# Side-chain recognition between a minibinder and an LprI-like protein

The target is a lysozyme inhibitor LprI-like N-terminal domain-containing protein from the Telluria group. The sequence used may represent one domain of it.

Target sequence: MIKRLLHILMAGLVASSTLAAAQEYRCNRAGIQPELEACAADDFKKADKELNATWQALLRKEAEDKVFTAKLRTAQKAWLAFRDAELEAHFACDSDNSRVCWGSMEGMSYLMRKRDLTQQRTKMLKDMLERGHGHYQ

The binder is a helical miniprotein of 94 residues.

Starting sequence: SPEVLDEEEIKQIVEALESIGGLDDEEGFRKMVESAEEQGLPPSLEELEELYKFMKAFKDSIELYTENEEIVDKFIAFLKEKVKEAEAEEEAAQ

Backbone model:
Amino acid sequence: MIKRLLHILMAGLVASSTLAAAQEYRCNRAGIQPELEACAADDFKKADKELNATWQALLRKEAEDKVFTAKLRTAQKAWLAFRDAELEAHFACDSDNSRVCWGSMEGMSYLMRKRDLTQQRTKMLKDMLERGHGHYQ
Amino acid sequence: SPEVLDEEEIKQIVEALESIGGLDDEEGFRKMVESAEEQGLPPSLEELEELYKFMKAFKDSIELYTENEEIVDKFIAFLKEKVKEAEAEEEAAQ
């Protein structure tokens, strides 16, 4: 279902790759480094989905409070920008070749950090969802 | 829960909606939907209804990834009209 809906949305884009797909690694937590990176990618995707589900649930619960939801949307957009800027700063490299700064584990470390930041925000939103806003007494 | 979007999926949706830049929103939306024909057939009433419900359900997440939040509402309104048109066509053909 979602694949068909995305196909409808993407139909106006020239997004097809004609390159032969290289064999992709699957997550194996006891595996080699590329398989561990695939695990980090999977873990981030799960954290990201949880963030979006929590966000939608919070906005539904607080829908009648227009001032709060408007300010919370502003805060969430700012947090997205912060997360991405924090990652860029944390993994900064003054060379086009990131191996000079970070070695071969940068991709995995980046995804793990992104996951952690995303999970931290989800915890904050879940606290609001469970206790209501303004509960810091 | 049935469907939950991740950031990659949301960014693809936003990119598709924003690609109508420089075109009339309605014409761009029509081309987008018409390009999704399968076997020479446009999306069915059921597919249009599902897309409409999908966009409404995830509007709050989709809006976070664009500075042009208005385009999300415009597309939802466009889909609502397409559903009405498809409903009228099915009733006329009964």

The target site has two parts. Its N-terminal segment is largely hydrophobic, presenting I2, L5, I8, L9 and L13 alongside the charged R4. Later helices offer a mixed surface, with nonpolar W55 and L80, the amides N52 and Q56, acidic D48, and basic R73, K77, R83 and K114.

All structures and outcomes here are computed predictions, untested by experiment.

## V to F at position 33 and F to I at position 54

Predicted binding for this design shows a large loss relative to the start. Beforehand, binder V33 in helix 2 has no stable target contact, while F54 in helix 3 rests against target I2. The variant cannot be placed reliably on the target, so contacts do not explain the loss.

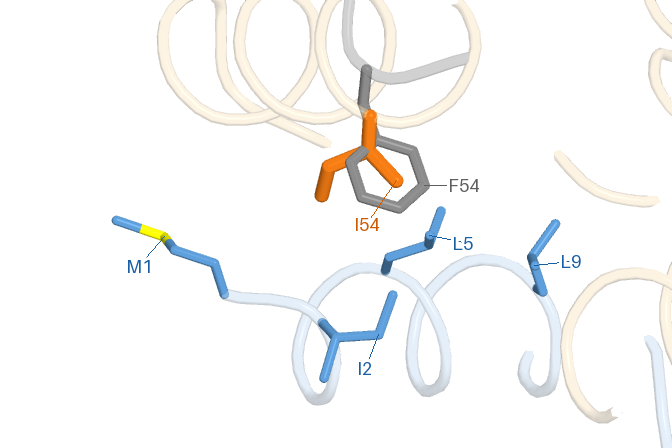
F to I at position 54 near target M1, I2, L5 and L9, with the old side chain gray, the new one orange and target residues blue. Here and below, any dashes link polar atoms that lie close in one sampled model; the description keeps to bonds found in a majority of the models.

## I to T at position 10 and E to I at position 50

Compared with the start, these replacements produce about equivalent predicted binding. Binder I10 only grazes target N52, so threonine gives up little. In helix 3, isoleucine lies against target M1 as glutamate does, suggesting that this contact needs no charge. Neither replacement is kept.

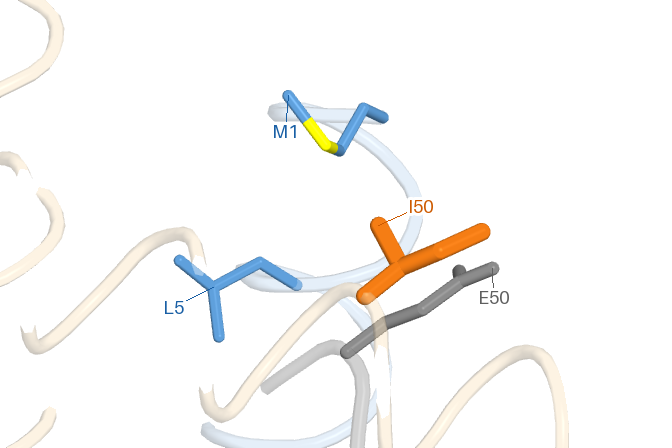
E to I at position 50, with target M1 and L5.

## E to I at position 15 and T to W at position 66

This design's modelled binding is far weaker than that of the start. Binder E15 has no regular target partner, whereas loop residue T66 makes a backbone hydrogen bond with target K77. A bulky indole might disturb that loop, but there is no dependable pose to support the idea.

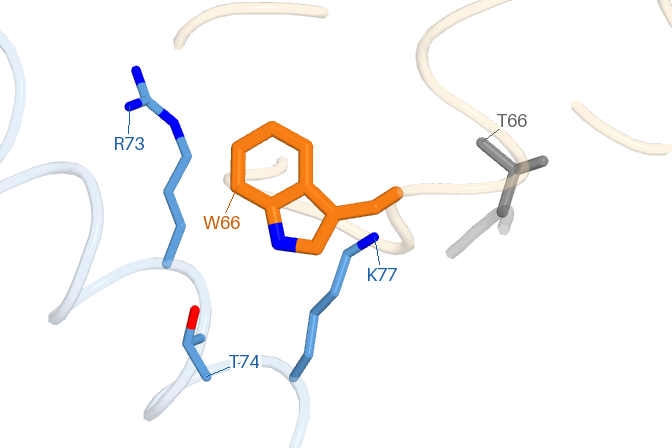
T to W at position 66, overlaid on the earlier pose, with target R73, T74 and K77.

## E to N at position 8 and E to H at position 50

Taken together, these replacements appear neutral for predicted binding, and the start is retained. Binder position 8 loses its salt bridge to target K45, while H50 preserves contact with target M1. That bridge seems dispensable, although new packing of binder S61 and F75 may compensate.

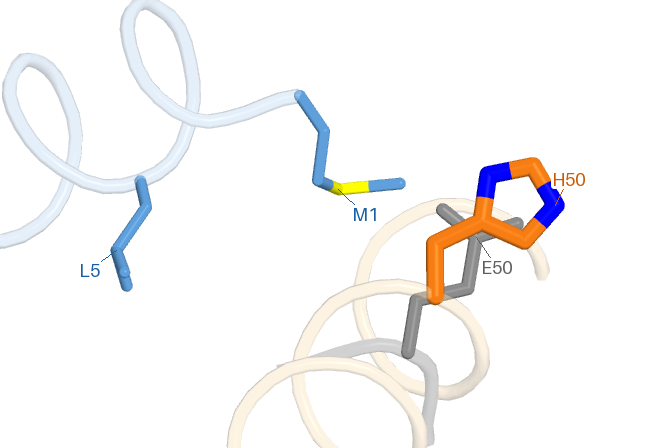
E to H at position 50, with target M1 and L5.

## Q to F at position 12 and D to N at position 60

With this pair in place, expected binding is about the same as for the start, which stays. Binder position 12 loses only a marginal contact with target M10. Binder N60 gives up the salt bridge to target R73 but keeps the backbone hydrogen bond to W55 and packing against L59. A neutral side chain of similar shape apparently suffices.

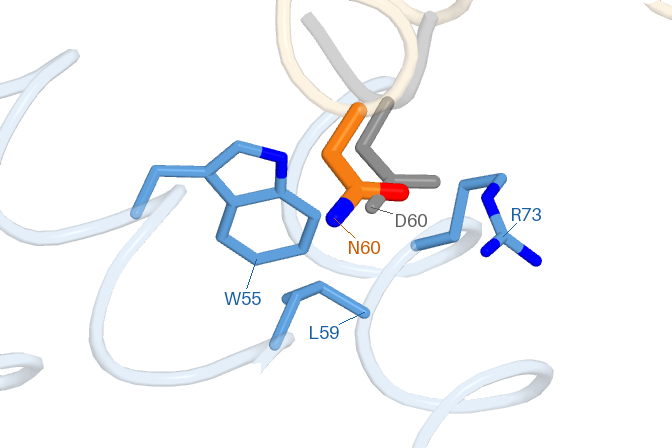
D to N at position 60, with target W55, L59 and R73.

## I to Q at position 10 and E to K at position 38

The computed result is a large loss of binding relative to the start. Binder I10 only brushes target N52, and E38 has no lasting target contact. No reliable pose emerges, and the original contacts leave the loss unexplained.

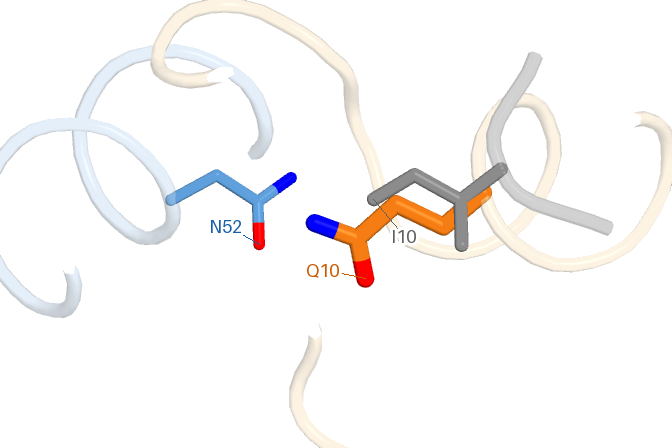
I to Q at position 10, overlaid on the earlier pose, with target N52.

## E to L at position 3, E to D at 7, F to N at 58 and S to Y at 61

Compared with the start, this set produces tighter predicted binding and becomes the best design so far. Binder positions 58 and 61 both previously lean on target Q56. In the shifted pose, N58 hydrogen-bonds to target N52, while Y61 hydrogen-bonds to target D48 and lies against target L51, N52 and W55.

Binder D7 keeps the salt bridges to target R83 and K114 and meets F44, but loses the backbone hydrogen bond to D48. Binder position 3 leaves target M1. The new polar pairings plausibly help, though no replacement is isolated.

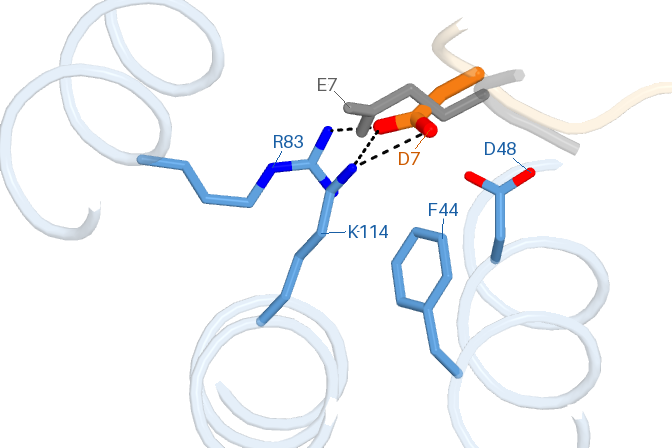
E to D at position 7, with target F44, D48, R83 and K114.

## D to R at position 6 and Y to T at position 65

Modelled binding here is far weaker than that of the best design so far. Binder R6 gains a salt bridge to target D48, but the small T65 scarcely reaches target L80, which tyrosine covers. The pose moves, and binder N58 loses its hydrogen bond. The added charge pair apparently cannot offset these changes.

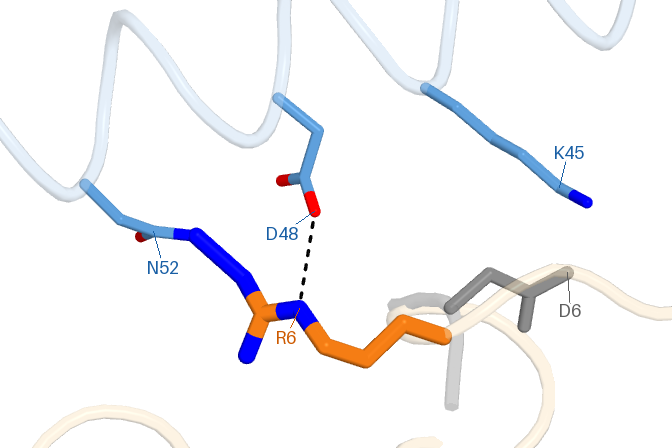
D to R at position 6, with target K45, D48 and N52.

## L to F at position 48 and Y to F at position 61

As a pair, these replacements are predicted to disfavor binding relative to the best design so far. Binder position 48 has no stable target contact in either form. Binder F61 still meets target N52 and W55 but lacks the hydroxyl that bonds to target D48. That may contribute, as may added bulk at binder position 48.

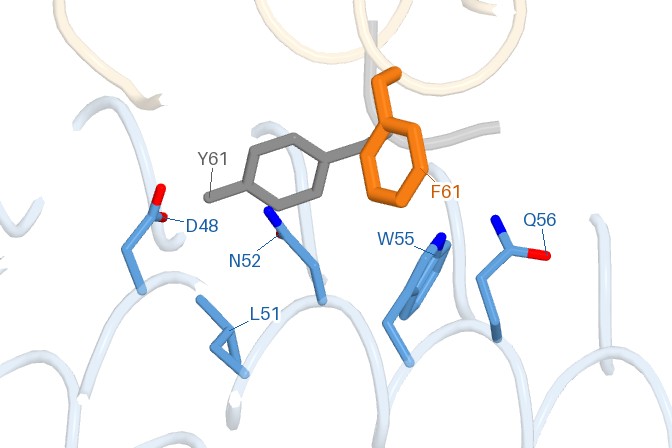
Y to F at position 61, with target D48, L51, N52, W55 and Q56.

## N to H at position 58 and L to Q at position 64

With these in place, expected binding is far weaker than for the best design so far. Binder H58 loses the hydrogen bond to target N52. Binder Q64 stays against target W55, Q76 and L80 and adds a hydrogen bond to Q76, which may not repay the cost of putting an amide between nonpolar side chains.

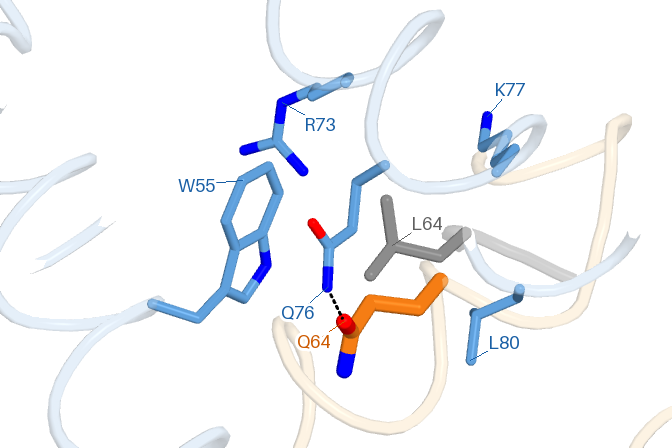
L to Q at position 64, with target W55, Q76 and L80.

## L to A at position 5, E to I at 9, K to G at 11 and E to M at 50

Predicted binding shows a large loss relative to the best design so far. Binder A5 gains a backbone hydrogen bond to target N52, while I9 and M50 make little or no contact. Salt bridges from binder K11 to target D84 and binder E8 to target K114 disappear as the pose shifts. Glycine may also destabilize helix 1, but the causes cannot be separated.

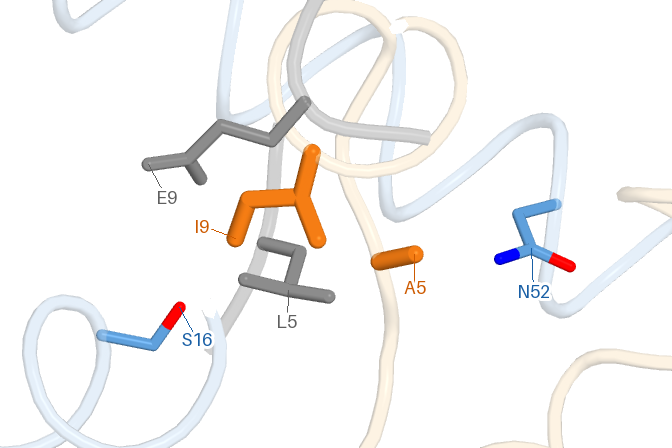
L to A at position 5 and E to I at position 9, with the old binder overlaid on the new pose near target S16 and N52.

## D to E at position 7 and F to I at position 54

Against the best design so far, this pair produces tighter computed binding, and both replacements are carried forward. Binder E7 regains its backbone hydrogen bond with target D48 and keeps both salt bridges. Binder I54 packs against target I2, where F54 has ceased to make steady contact.

The pose adjusts, bringing binder V4 and L5 onto target N52. A better fit to both parts of the site may outweigh the salt bridges lost by binder E8 and K11.

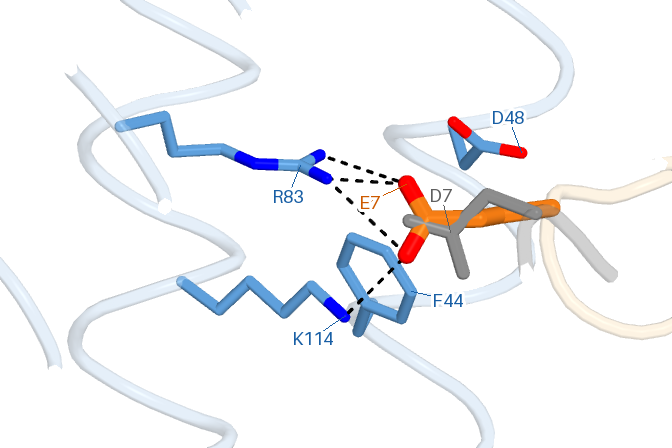
D to E at position 7, with target F44, D48, R83 and K114.

## L to Y at position 5, P to Y at 42, E to Y at 47 and N to L at 58

This design's modelled binding is far weaker than that of the best design so far. Binder Y47 reaches target I8 but forfeits the salt bridge to R4. Binder positions 5 and 58 both lose hydrogen bonds to target N52, and Y42 finds no stable partner. Losing polar links in both parts of the site is a plausible cause.

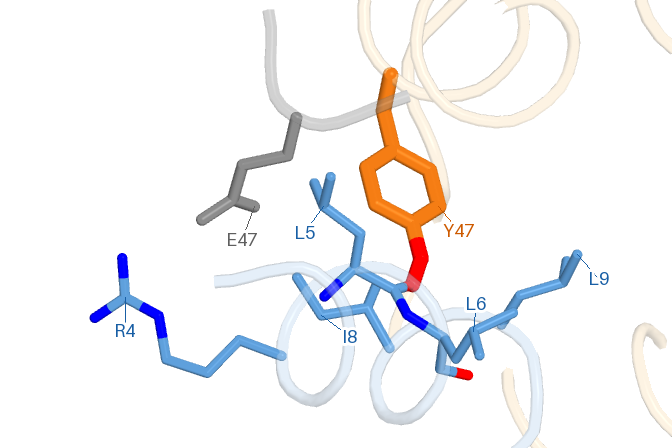
E to Y at position 47, with target R4, L5, L6, I8 and L9.

## V to F at position 33 and Y to S at position 61

Taken together, these replacements are predicted to favor binding, giving a new best design so far. Binder F33 reaches target I8, a hydrophobic contact that valine lacks. Binder S61 surrenders tyrosine's broad packing and its bond to target D48, but still touches N52 and hydrogen-bonds to Q56.

Binder L3 and E15 also gain contacts with target I2 and M10, respectively, suggesting closer engagement of the target's N-terminal segment.

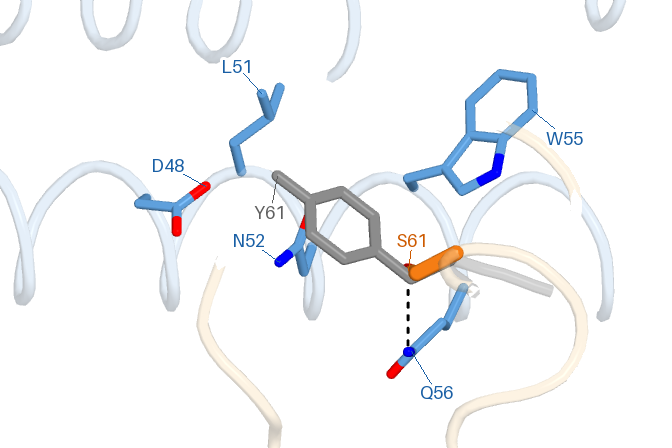
Y to S at position 61, with target D48, L51, N52, W55 and Q56.

## L to M at position 3, E to Y at 9, E to L at 50 and D to Y at 60

With this set in place, expected binding is far weaker than for the best design so far. Binder positions 3, 9 and 50 leave target M1, I2, L5 and L6 for residues between I8 and L13. Binder Y60 loses the salt bridge to target R73. Since that loss is tolerated with asparagine, tyrosine's bulk or the displaced N-terminal contacts are likelier causes.

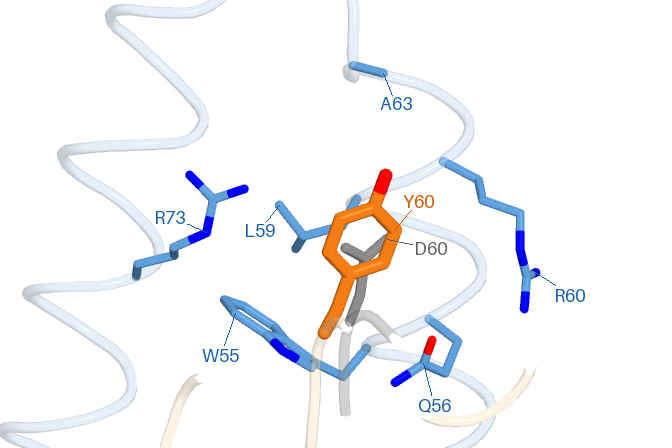
D to Y at position 60, with target W55, Q56, L59, R60 and R73.

## V to E at position 4 and L to F at position 41

The computed result is a large loss of binding relative to the best design so far. Binder V4 nestles against target K49, N52 and A53, whereas glutamate retains only A53. Binder F41 touches target H7 as leucine does. Poorer packing at position 4 may matter, although phenylalanine could also contribute.

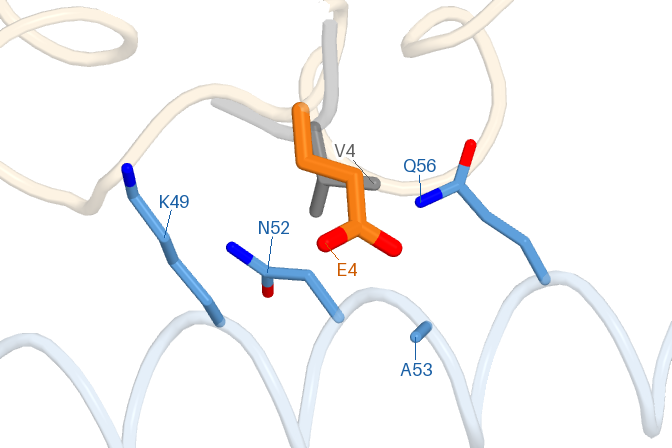
V to E at position 4, with target K49, N52, A53 and Q56.

## S to L at position 19, L to F at 41, L to V at 51 and N to M at 58

Compared with the best design so far, these replacements produce much looser predicted binding. Binder L19 maintains contact with target L13, but F41 leaves target H7. The shorter binder V51 keeps target L5 and loses L9, while M58 lacks asparagine's hydrogen bond, by now made to target Q56. Thinner packing and the missing amide may both count.

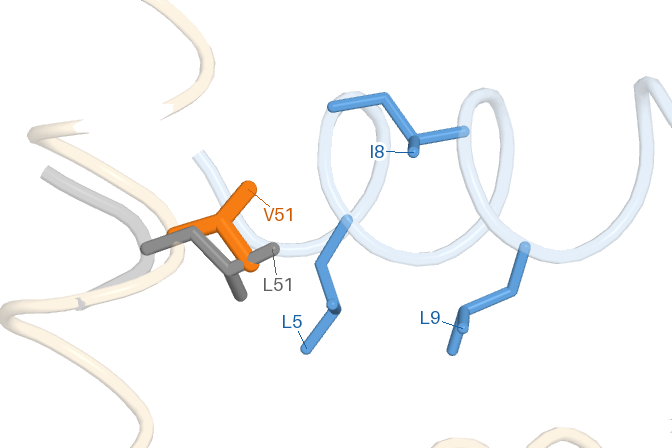
L to V at position 51, with target L5, I8 and L9.

## The best design and what the target wants

The best design overall is the one formed by V to F at position 33 with Y to S at position 61.

Final sequence: SPLVLDEEEIKQIVEALESIGGLDDEEGFRKMFESAEEQGLPPSLEELEELYKIMKANKDSIELYTENEEIVDKFIAFLKEKVKEAEAEEEAAQ

It is predicted to bind far better than the start, with a confidently modelled interface. Its net replacements are E to L at position 3, V to F at 33, F to I at 54 and F to N at 58. Binder F33 and I54 fare badly as a pair in the starting sequence, so their value appears to depend on L3, N58 or both.

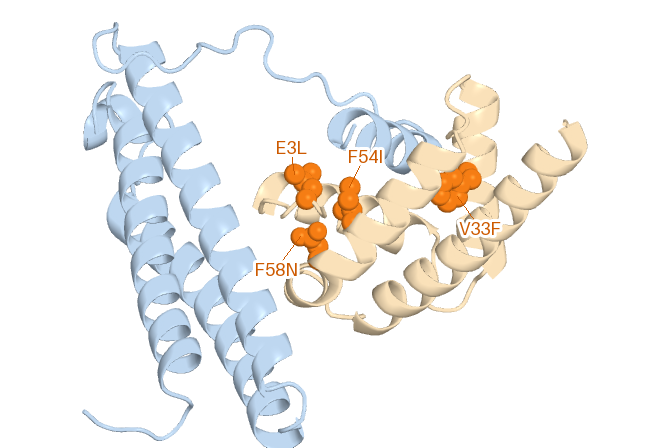
The final complex, with the target pale blue, the binder pale orange and side chains that differ from the start as orange spheres.

Along the target's N-terminal segment, the predictions favor hydrophobic binder residues: L3 and I54 against target I2, F33 against I8, and L51 against L5 and L9. Acidic binder E47 complements target R4.

On the mixed surface, they favor binder E7 for target R83 and K114, and the hydrogen-bonding N58 and S61 near target N52 and Q56. Packing comes from binder V4 beside target A53, L64 against W55 and L80, and Y65 against L80. Binder position 60 accepts aspartate or asparagine, and position 50 tolerates varied side chains.

The predictions disfavor designs that remove the amide at binder position 58, make 4 or 64 polar, shrink 51 or 65, or put bulky rings at 41, 47 or 66. Each of these preferences is inferred from replacements made in combination.